# Designing a nanobody against YlxQ

The target is the putative ribosomal protein YlxQ from Clostridia.

Target sequence: MNDVYNLLGLAYRAGKVAWGYQAVMAALKRRKVFLLLMAGDSSPRLKRKLLTTCREYAIEGIVYGDKVTMGAALGKPPCAVVGVTDANLARLIRQHVREVGA

Starting nanobody, numbered sequentially along the chain: AVQLQASGGGFVQPGGSLRLSCAASGFTSSIALMGWFRQAPGKEREFVSAIFMRSGSTYYADSVKGRFTISRDNSKNTVYLQMNSLRAEDTATYYCAAYTNGRGRGYPPALYWGQGTQVTVSS

Modelled complex:
């Protein structure tokens, strides 16, 4: 499992990840989300909606990986979206996504 | 039994130093990451530092970068947090954590916590 998913799994187990659409939206309303990850195999309409929401809340949204792998990183079923709720873990995850995606 | 034994906390004046250690034992799955979180009274537990056990890559919260250094001794399955230039805002219970990412079916990802060690920085 790569460093992005290792950090995400650690963050989830430390209580620093909102998992799934409804939990992510609730955490966004509370201004607790610092990074939003969307699975690449999510519908284009969902990805556009989430990216628009990220701009509205002034947070970064990144398309990365797929639903099955993202769910597996958390020990959960396939998942389209997660939100990282710790600023430092979000920064570290973002750094690793950029290093892979160049 | 899985254990994380943390030690090295104490009372120190601002500008002082402490070194925390955390020894892991009883793990049957490979530990991917070890690190430290901290929790001050009335606050949420927050990330402090982590080290990837295989590569040795290190990570720090912005508030401790340049002052804290995490290191490992893989022969002892132990990590250390050297805390220099301590400030009052570093006062917290420090928790060692170990993350296993699973090595196949039947071994789900898991995060293990130590008991915590108190660090108090006061003038």
């Amino acid at each position: 499992m790569n460093d992005v998913y290792n950090l995400l799994g650690l963050a989830y187990r430390a209580g620093k990840v909102a998992w799934g659409y409804q939990a992510v939206m609730a955490a966004l309303k509370r201004r607790k989300v610092f990074l939003l990850l969307m699975a690449g195999d999510s519908s284009p309409r969902l990805k556009r909606k989430l990216l628009t929401t990220c701009r509205e809340y002034a947070i970064e949204g990144i398309v990365y990986g797929d639903k099955v792998t993202m769910g597996a990183a958390l020990g959960k079923p396939p998942c389209a979206v997660v939100g990282v709720t710790d600023a430092n873990l979000a920064r570290l995850i973002r750094q690793h996504v950029r290093e892979v995606g160049a | 039994a899985v254990q994380l034994q943390a030690s090295g906390g104490g009372f120190v004046q601002p500008g002082g130093s402490l070194r925390l250690s955390c020894a892991a034992s009883g793990f049957t799955s490979s530990i991917a990451l070890m690190g430290w979180f901290r929790q001050a009274p009335g606050k949420e537990r927050e990330f402090v530092s982590a080290i990837f056990m295989r590569s040795g890559s290190t990570y720090y919260a912005d508030s401790v970068k340049g002052r804290f250094t995490i290191s490992r001794d893989n022969s002892k399955n132990t990590v250390y947090l050297q805390m220099n230039s301590l400030r009052a805002e570093d006062t917290a219970t420090y928790y060692c954590a170990a993350y296993t990412n699973g090595r196949g079916r039947g071994y789900p990802p898991a995060l293990y916590w130590g008991q915590g060690t108190q660090v108090t920085v006061s003038s």

All structures and binding effects here are computed rather than measured, so they may be mistaken.

## 1. What does L111Q do in CDR3?

Prediction: L111Q is predicted to impair binding. Leucine rests against target R13 and A14. Glutamine keeps R13 and hydrogen-bonds to its backbone, but loses A14. Backbone hydrogen bonds from binder D62 to target N88 and binder P109 to target R13 also disappear. The starting design remains the incumbent, the best so far.

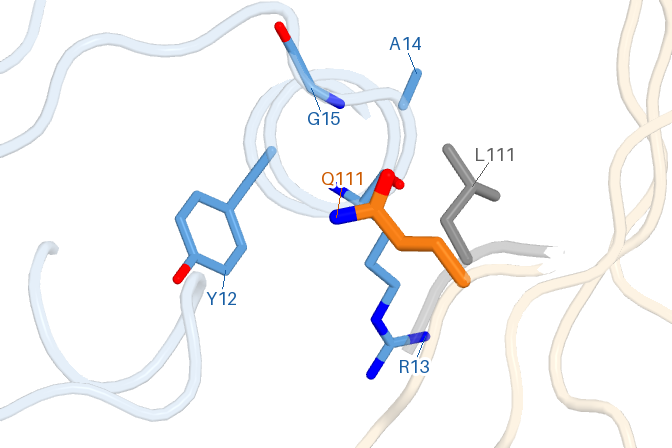
L111Q near target R13 and A14, with the old binder overlaid on the new pose (old side chain gray, new orange, target blue). Here and below, any dashes link polar atoms that lie close in one sampled model; some don't hold up in repeat predictions, and the text doesn't count them.

## 2. How does Y99L fare in CDR3?

Prediction: Y99L is predicted to leave binding about the same. Tyrosine lies against target helix residues N6, G9 and L10, whereas leucine only grazes R13. New contacts, binder F47 with target L10 and binder Y59 with target D3, may compensate. The incumbent keeps Y99.

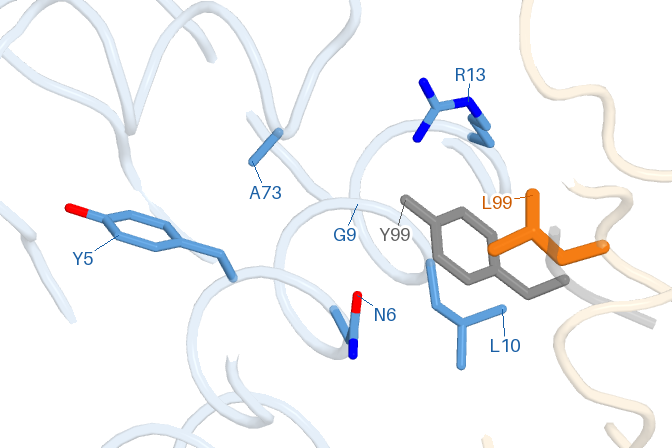
Y99L beside target N6, G9, L10 and R13.

## 3. What happens with Y99R?

Prediction: This mutation is predicted to impair binding severely and is dropped. The variant has no reliable pose to interpret, though a charged side chain may suit tyrosine's place beside target G9 and L10 poorly.

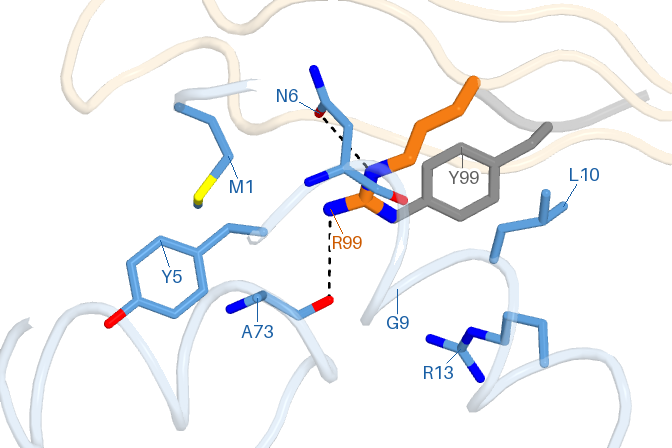
Y99R with target N6, G9, L10 and R13.

## 4. What is the effect of Y99I?

Prediction: A large impairment of binding is predicted, so Y99 stays. The binder's placement is too uncertain to compare contacts. Since the isomer leucine is tolerated, isoleucine's branching next to the backbone may be the difficulty.

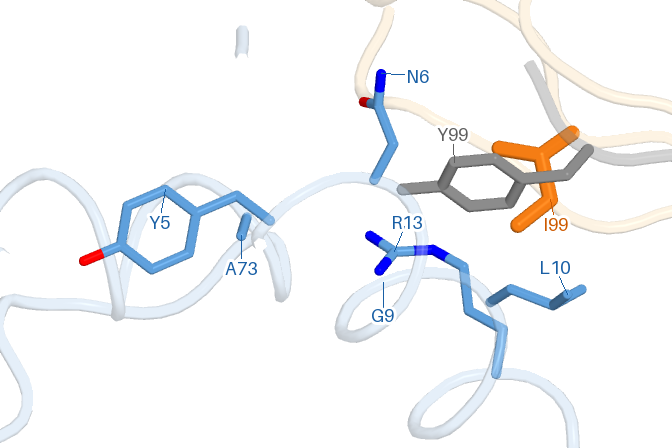
Y99I near target N6, G9 and L10.

## 5. What does G104S do in CDR3?

Prediction: Binding is predicted to be essentially unchanged. Neither glycine nor serine touches the target consistently, so the added hydroxyl has no evident partner there. The incumbent stands.

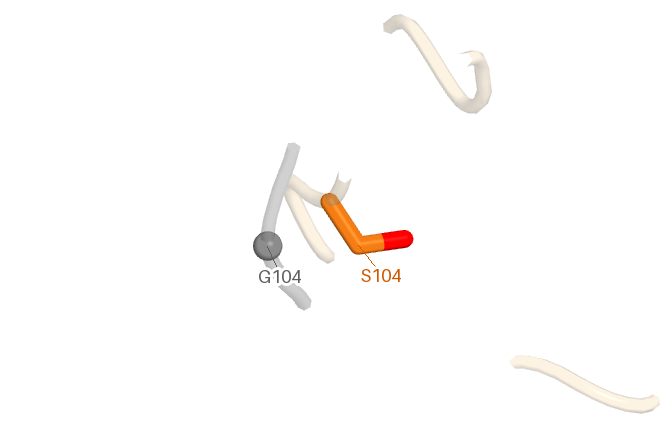
G104S, with no target residue close enough to draw.

## 6. How does N101D fare in CDR3?

Prediction: N101D is predicted to make little difference to binding and is not kept. Asparagine hydrogen-bonds to target N6, while aspartate merely brushes M1 and N6. That bond therefore seems to contribute little.

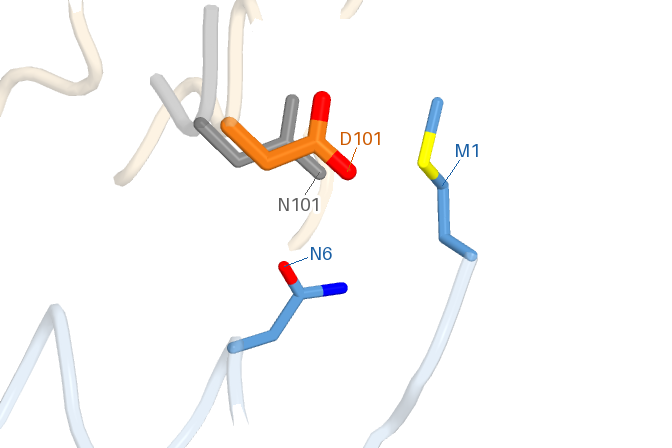
N101D beside target M1 and N6.

## 7. What happens with L111Y?

Prediction: L111Y is predicted to impair binding greatly, and leucine stays. No dependable pose emerges. The aromatic ring may be too bulky for the spot leucine occupies against target R13 and A14.

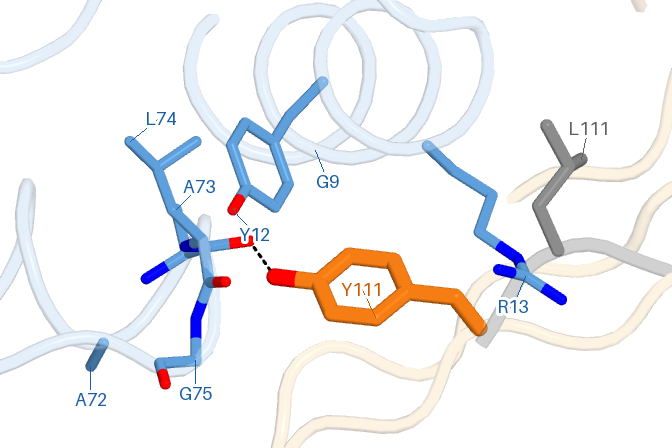
L111Y with target Y12, R13, A73 and L74.

## 8. What is the effect of Y99V?

Prediction: Valine is predicted to impair binding sharply and is rejected. This variant cannot be placed with confidence. Like isoleucine, valine branches at its beta carbon, suggesting that position 99 needs a particular shape as well as nonpolar surface.

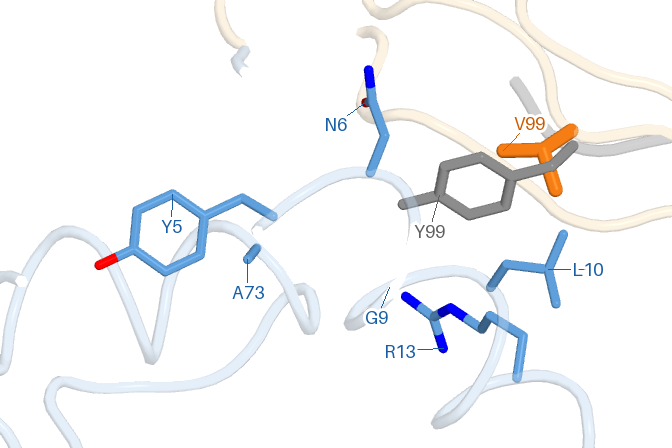
Y99V laid onto the earlier pose, near target N6, G9 and L10.

## 9. What does L111D do?

Prediction: Impaired binding is predicted, and the incumbent stands. Aspartate still touches target R13 but forms no salt bridge and gives up A14. Binder Y99 also loses target L10, and binder P109 loses its backbone hydrogen bond to target R13.

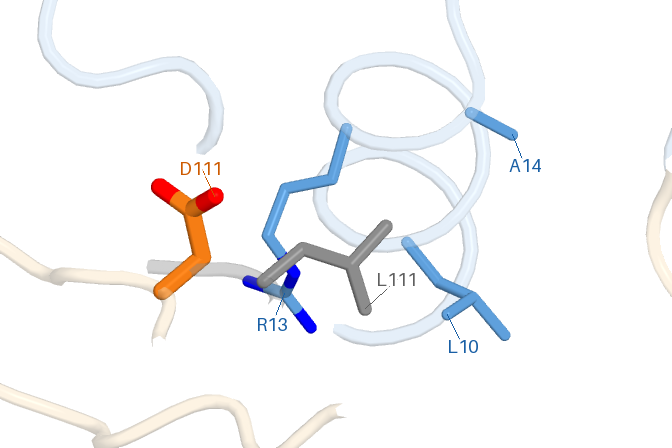
L111D beside target L10, R13 and A14.

## 10. How does Y99W fare?

Prediction: Y99W is predicted to impair binding heavily, so tyrosine remains. Tryptophan keeps target N6 and G9 and adds a hydrogen bond to N6, but trades L10 for R13. Binder Y60 loses its backbone hydrogen bond to target R91, suggesting that the larger ring disturbs the wider fit.

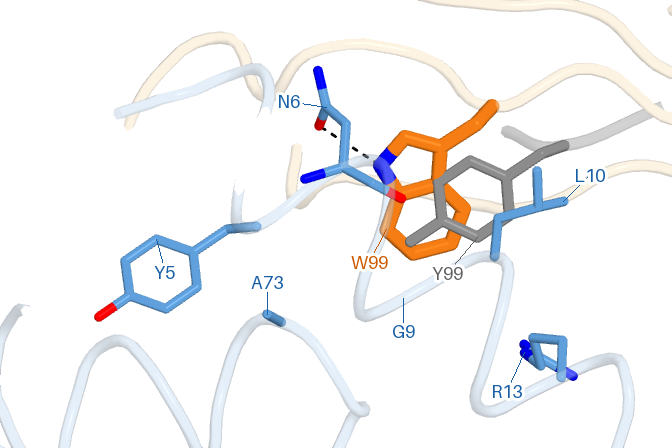
Y99W near target N6, G9, L10 and R13.

## 11. What happens with L111R?

Prediction: This mutation is predicted to impair binding severely and is discarded. Arginine retains target R13 and A14 and hydrogen-bonds to their backbones. Despite gains elsewhere, binder F52 loses target D3 and L7, and binder L33 loses target N6. Accommodating the long side chain may shift the binder.

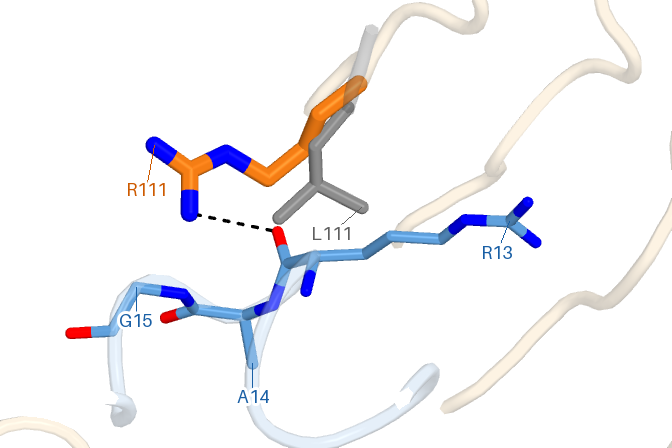
L111R near target R13, A14 and G15, with the old binder overlaid on the new pose.

## 12. What does T28I do in CDR1?

Prediction: No appreciable change in binding is predicted, and T28 stays. Neither side chain holds a contact with the target. A new contact between binder R103 and target M1 brings no evident benefit.

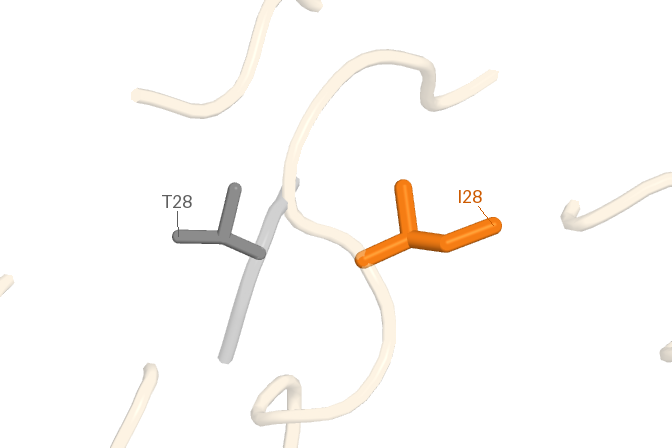
T28I, with the old binder overlaid on the new pose and no target residue in range.

## 13. How does P109R fare in CDR3?

Prediction: P109R is predicted to leave binding much as it is. The backbone hydrogen bond to target R13 survives, and arginine also touches M1 and hydrogen-bonds to N6. The contacts do not explain why these additions bring no gain. The incumbent keeps proline.

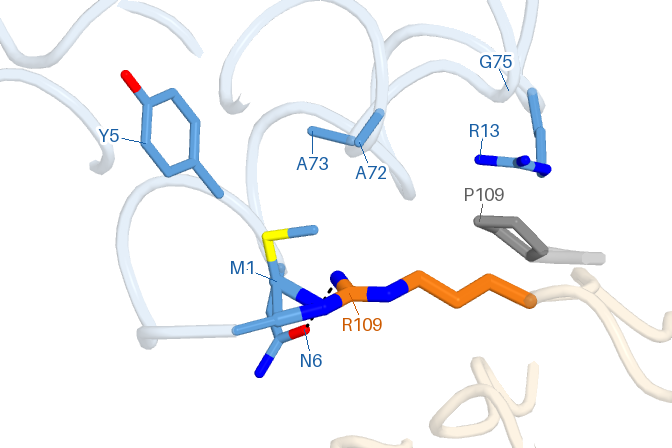
P109R with target M1, N6, R13 and G75.

## 14. What is the effect of L111E?

Prediction: Glutamate is predicted to impair binding, so L111 stays. It forms a salt bridge with target R13 but loses A14, while binder Y99 loses target N6 and L10. Charge pairing apparently cannot replace leucine's nonpolar fit.

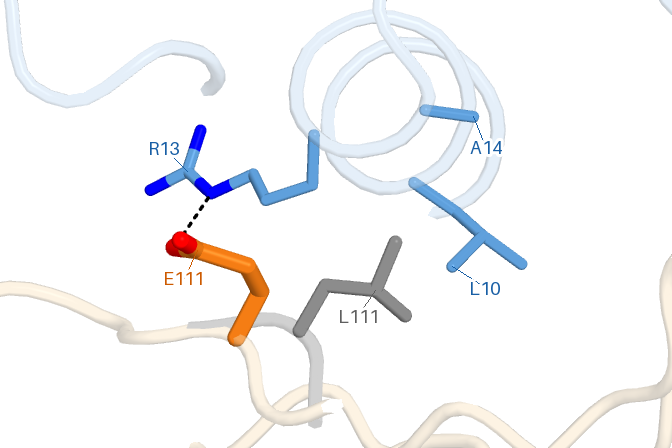
L111E beside target L10, R13 and A14.

## 15. What happens with A110K in CDR3?

Prediction: Binding is predicted to hold about level, and the incumbent stands. Alanine only skims target R13, and lysine finds no lasting partner, suggesting a position at the edge of the interface.

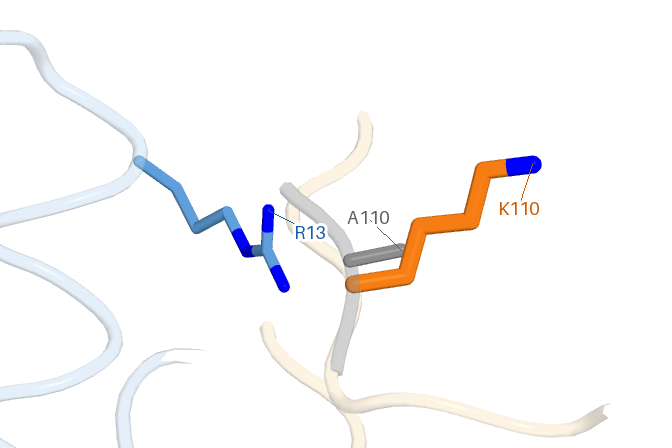
A110K near target R13.

## 16. What does L33I do in CDR1?

Prediction: L33I is predicted to improve binding, and this variant becomes the incumbent. Both isomers sit against target N6 and L10, so the contacts do not explain the gain. Isoleucine's branching may fit this helix surface more closely.

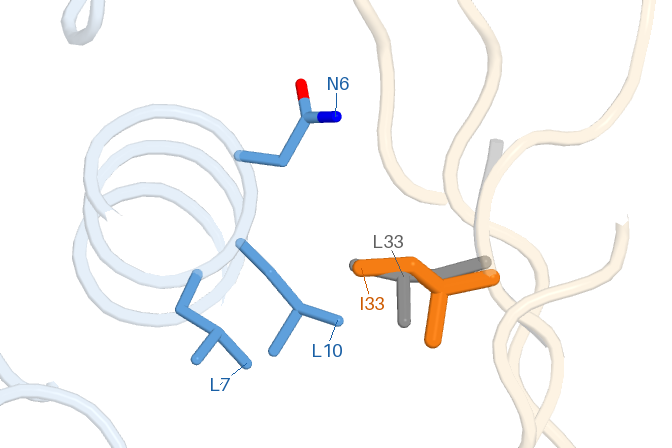
L33I beside target N6, L7 and L10.

## 17. How does N101P fare?

Prediction: Proline is predicted to improve binding, and it joins I33 in the incumbent. In the L33I design, N101 has no persistent target contact, and proline itself only grazes target N6. Elsewhere, binder I33 gains target L7 and binder P109 gains target G75, while binder Y99 gives up the hydrogen bond and contact it has with target R13 in the L33I design. Proline restricts the backbone, so it may act indirectly by shaping CDR3.

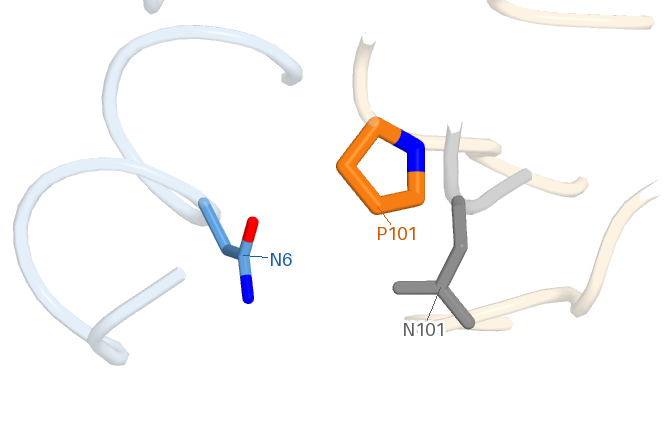
N101P near target N6.

## 18. What is the effect of T58A in CDR2?

Prediction: T58A is predicted to be roughly neutral for binding and is not carried forward. Neither threonine nor alanine engages the target steadily, although the neighbouring binder Y59 does.

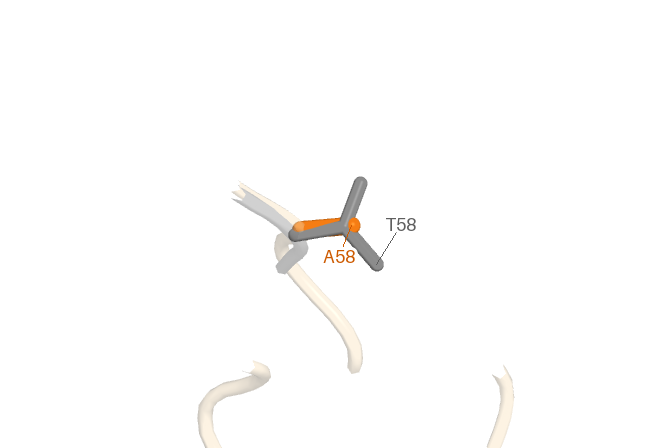
T58A, with no target residue near enough to show.

## 19. What happens with A32M in CDR1?

Prediction: A32M is predicted to impair binding, so alanine stays. Methionine turns a glancing contact with target N6 into a fuller one, and the framework gains contacts, including a salt bridge from binder E44 to target K32. However, binder I33 loses target L7. The longer side chain may displace its neighbour from a more useful fit.

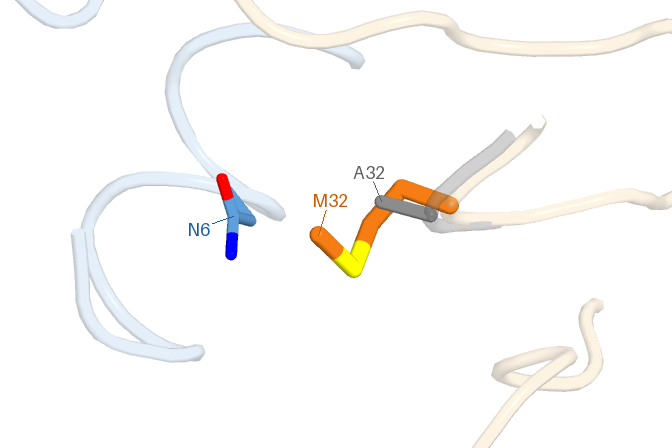
A32M beside target N6.

## The resulting design

The best design overall carries L33I and N101P. Together they are predicted to improve binding greatly over the start, and the interface is modelled with confidence.

Final sequence: AVQLQASGGGFVQPGGSLRLSCAASGFTSSIAIMGWFRQAPGKEREFVSAIFMRSGSTYYADSVKGRFTISRDNSKNTVYLQMNSLRAEDTATYYCAAYTPGRGRGYPPALYWGQGTQVTVSS

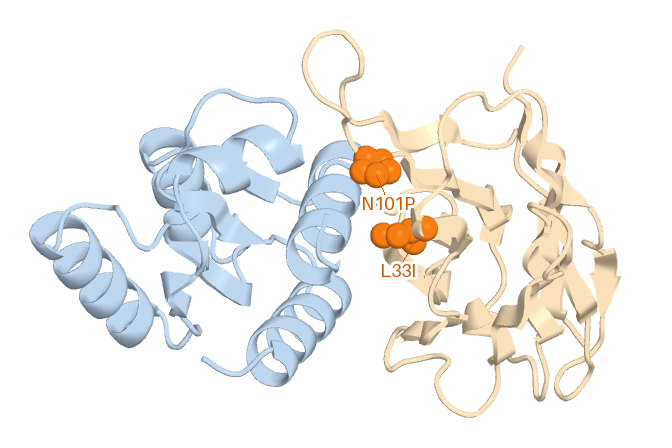
The final complex, with the target pale blue, the binder pale orange and the L33I and N101P side chains as orange spheres.

## What this target wants from a binder

The predictions favor nonpolar and aromatic side chains along the target helix from D3 to A14. Binder I33 covers target N6, L7 and L10, and binder Y99 covers target N6, G9 and L10. Binder F52 meets one end of this stretch, and F37, L111 and W113 gather around target A14 at the other.

Binder F47 and Y59 extend the aromatic surface across target L89, L92 and H96. Binder E44 and D62 supply acidic partners for target K16 and R91, respectively. No variant tests these positions, so their roles rest on modelled contacts alone.

Among the tested positions, the predictions favor isoleucine at 33, proline at 101, a small residue at 32 and leucine at 111. Position 99 suits tyrosine and tolerates leucine. They argue against isoleucine, valine, arginine or tryptophan at 99, and against polar, charged or bulky replacements at 111, even ones that add a hydrogen bond or salt bridge. The mutations tried at 28, 58, 104, 109 and 110 offer little predicted gain.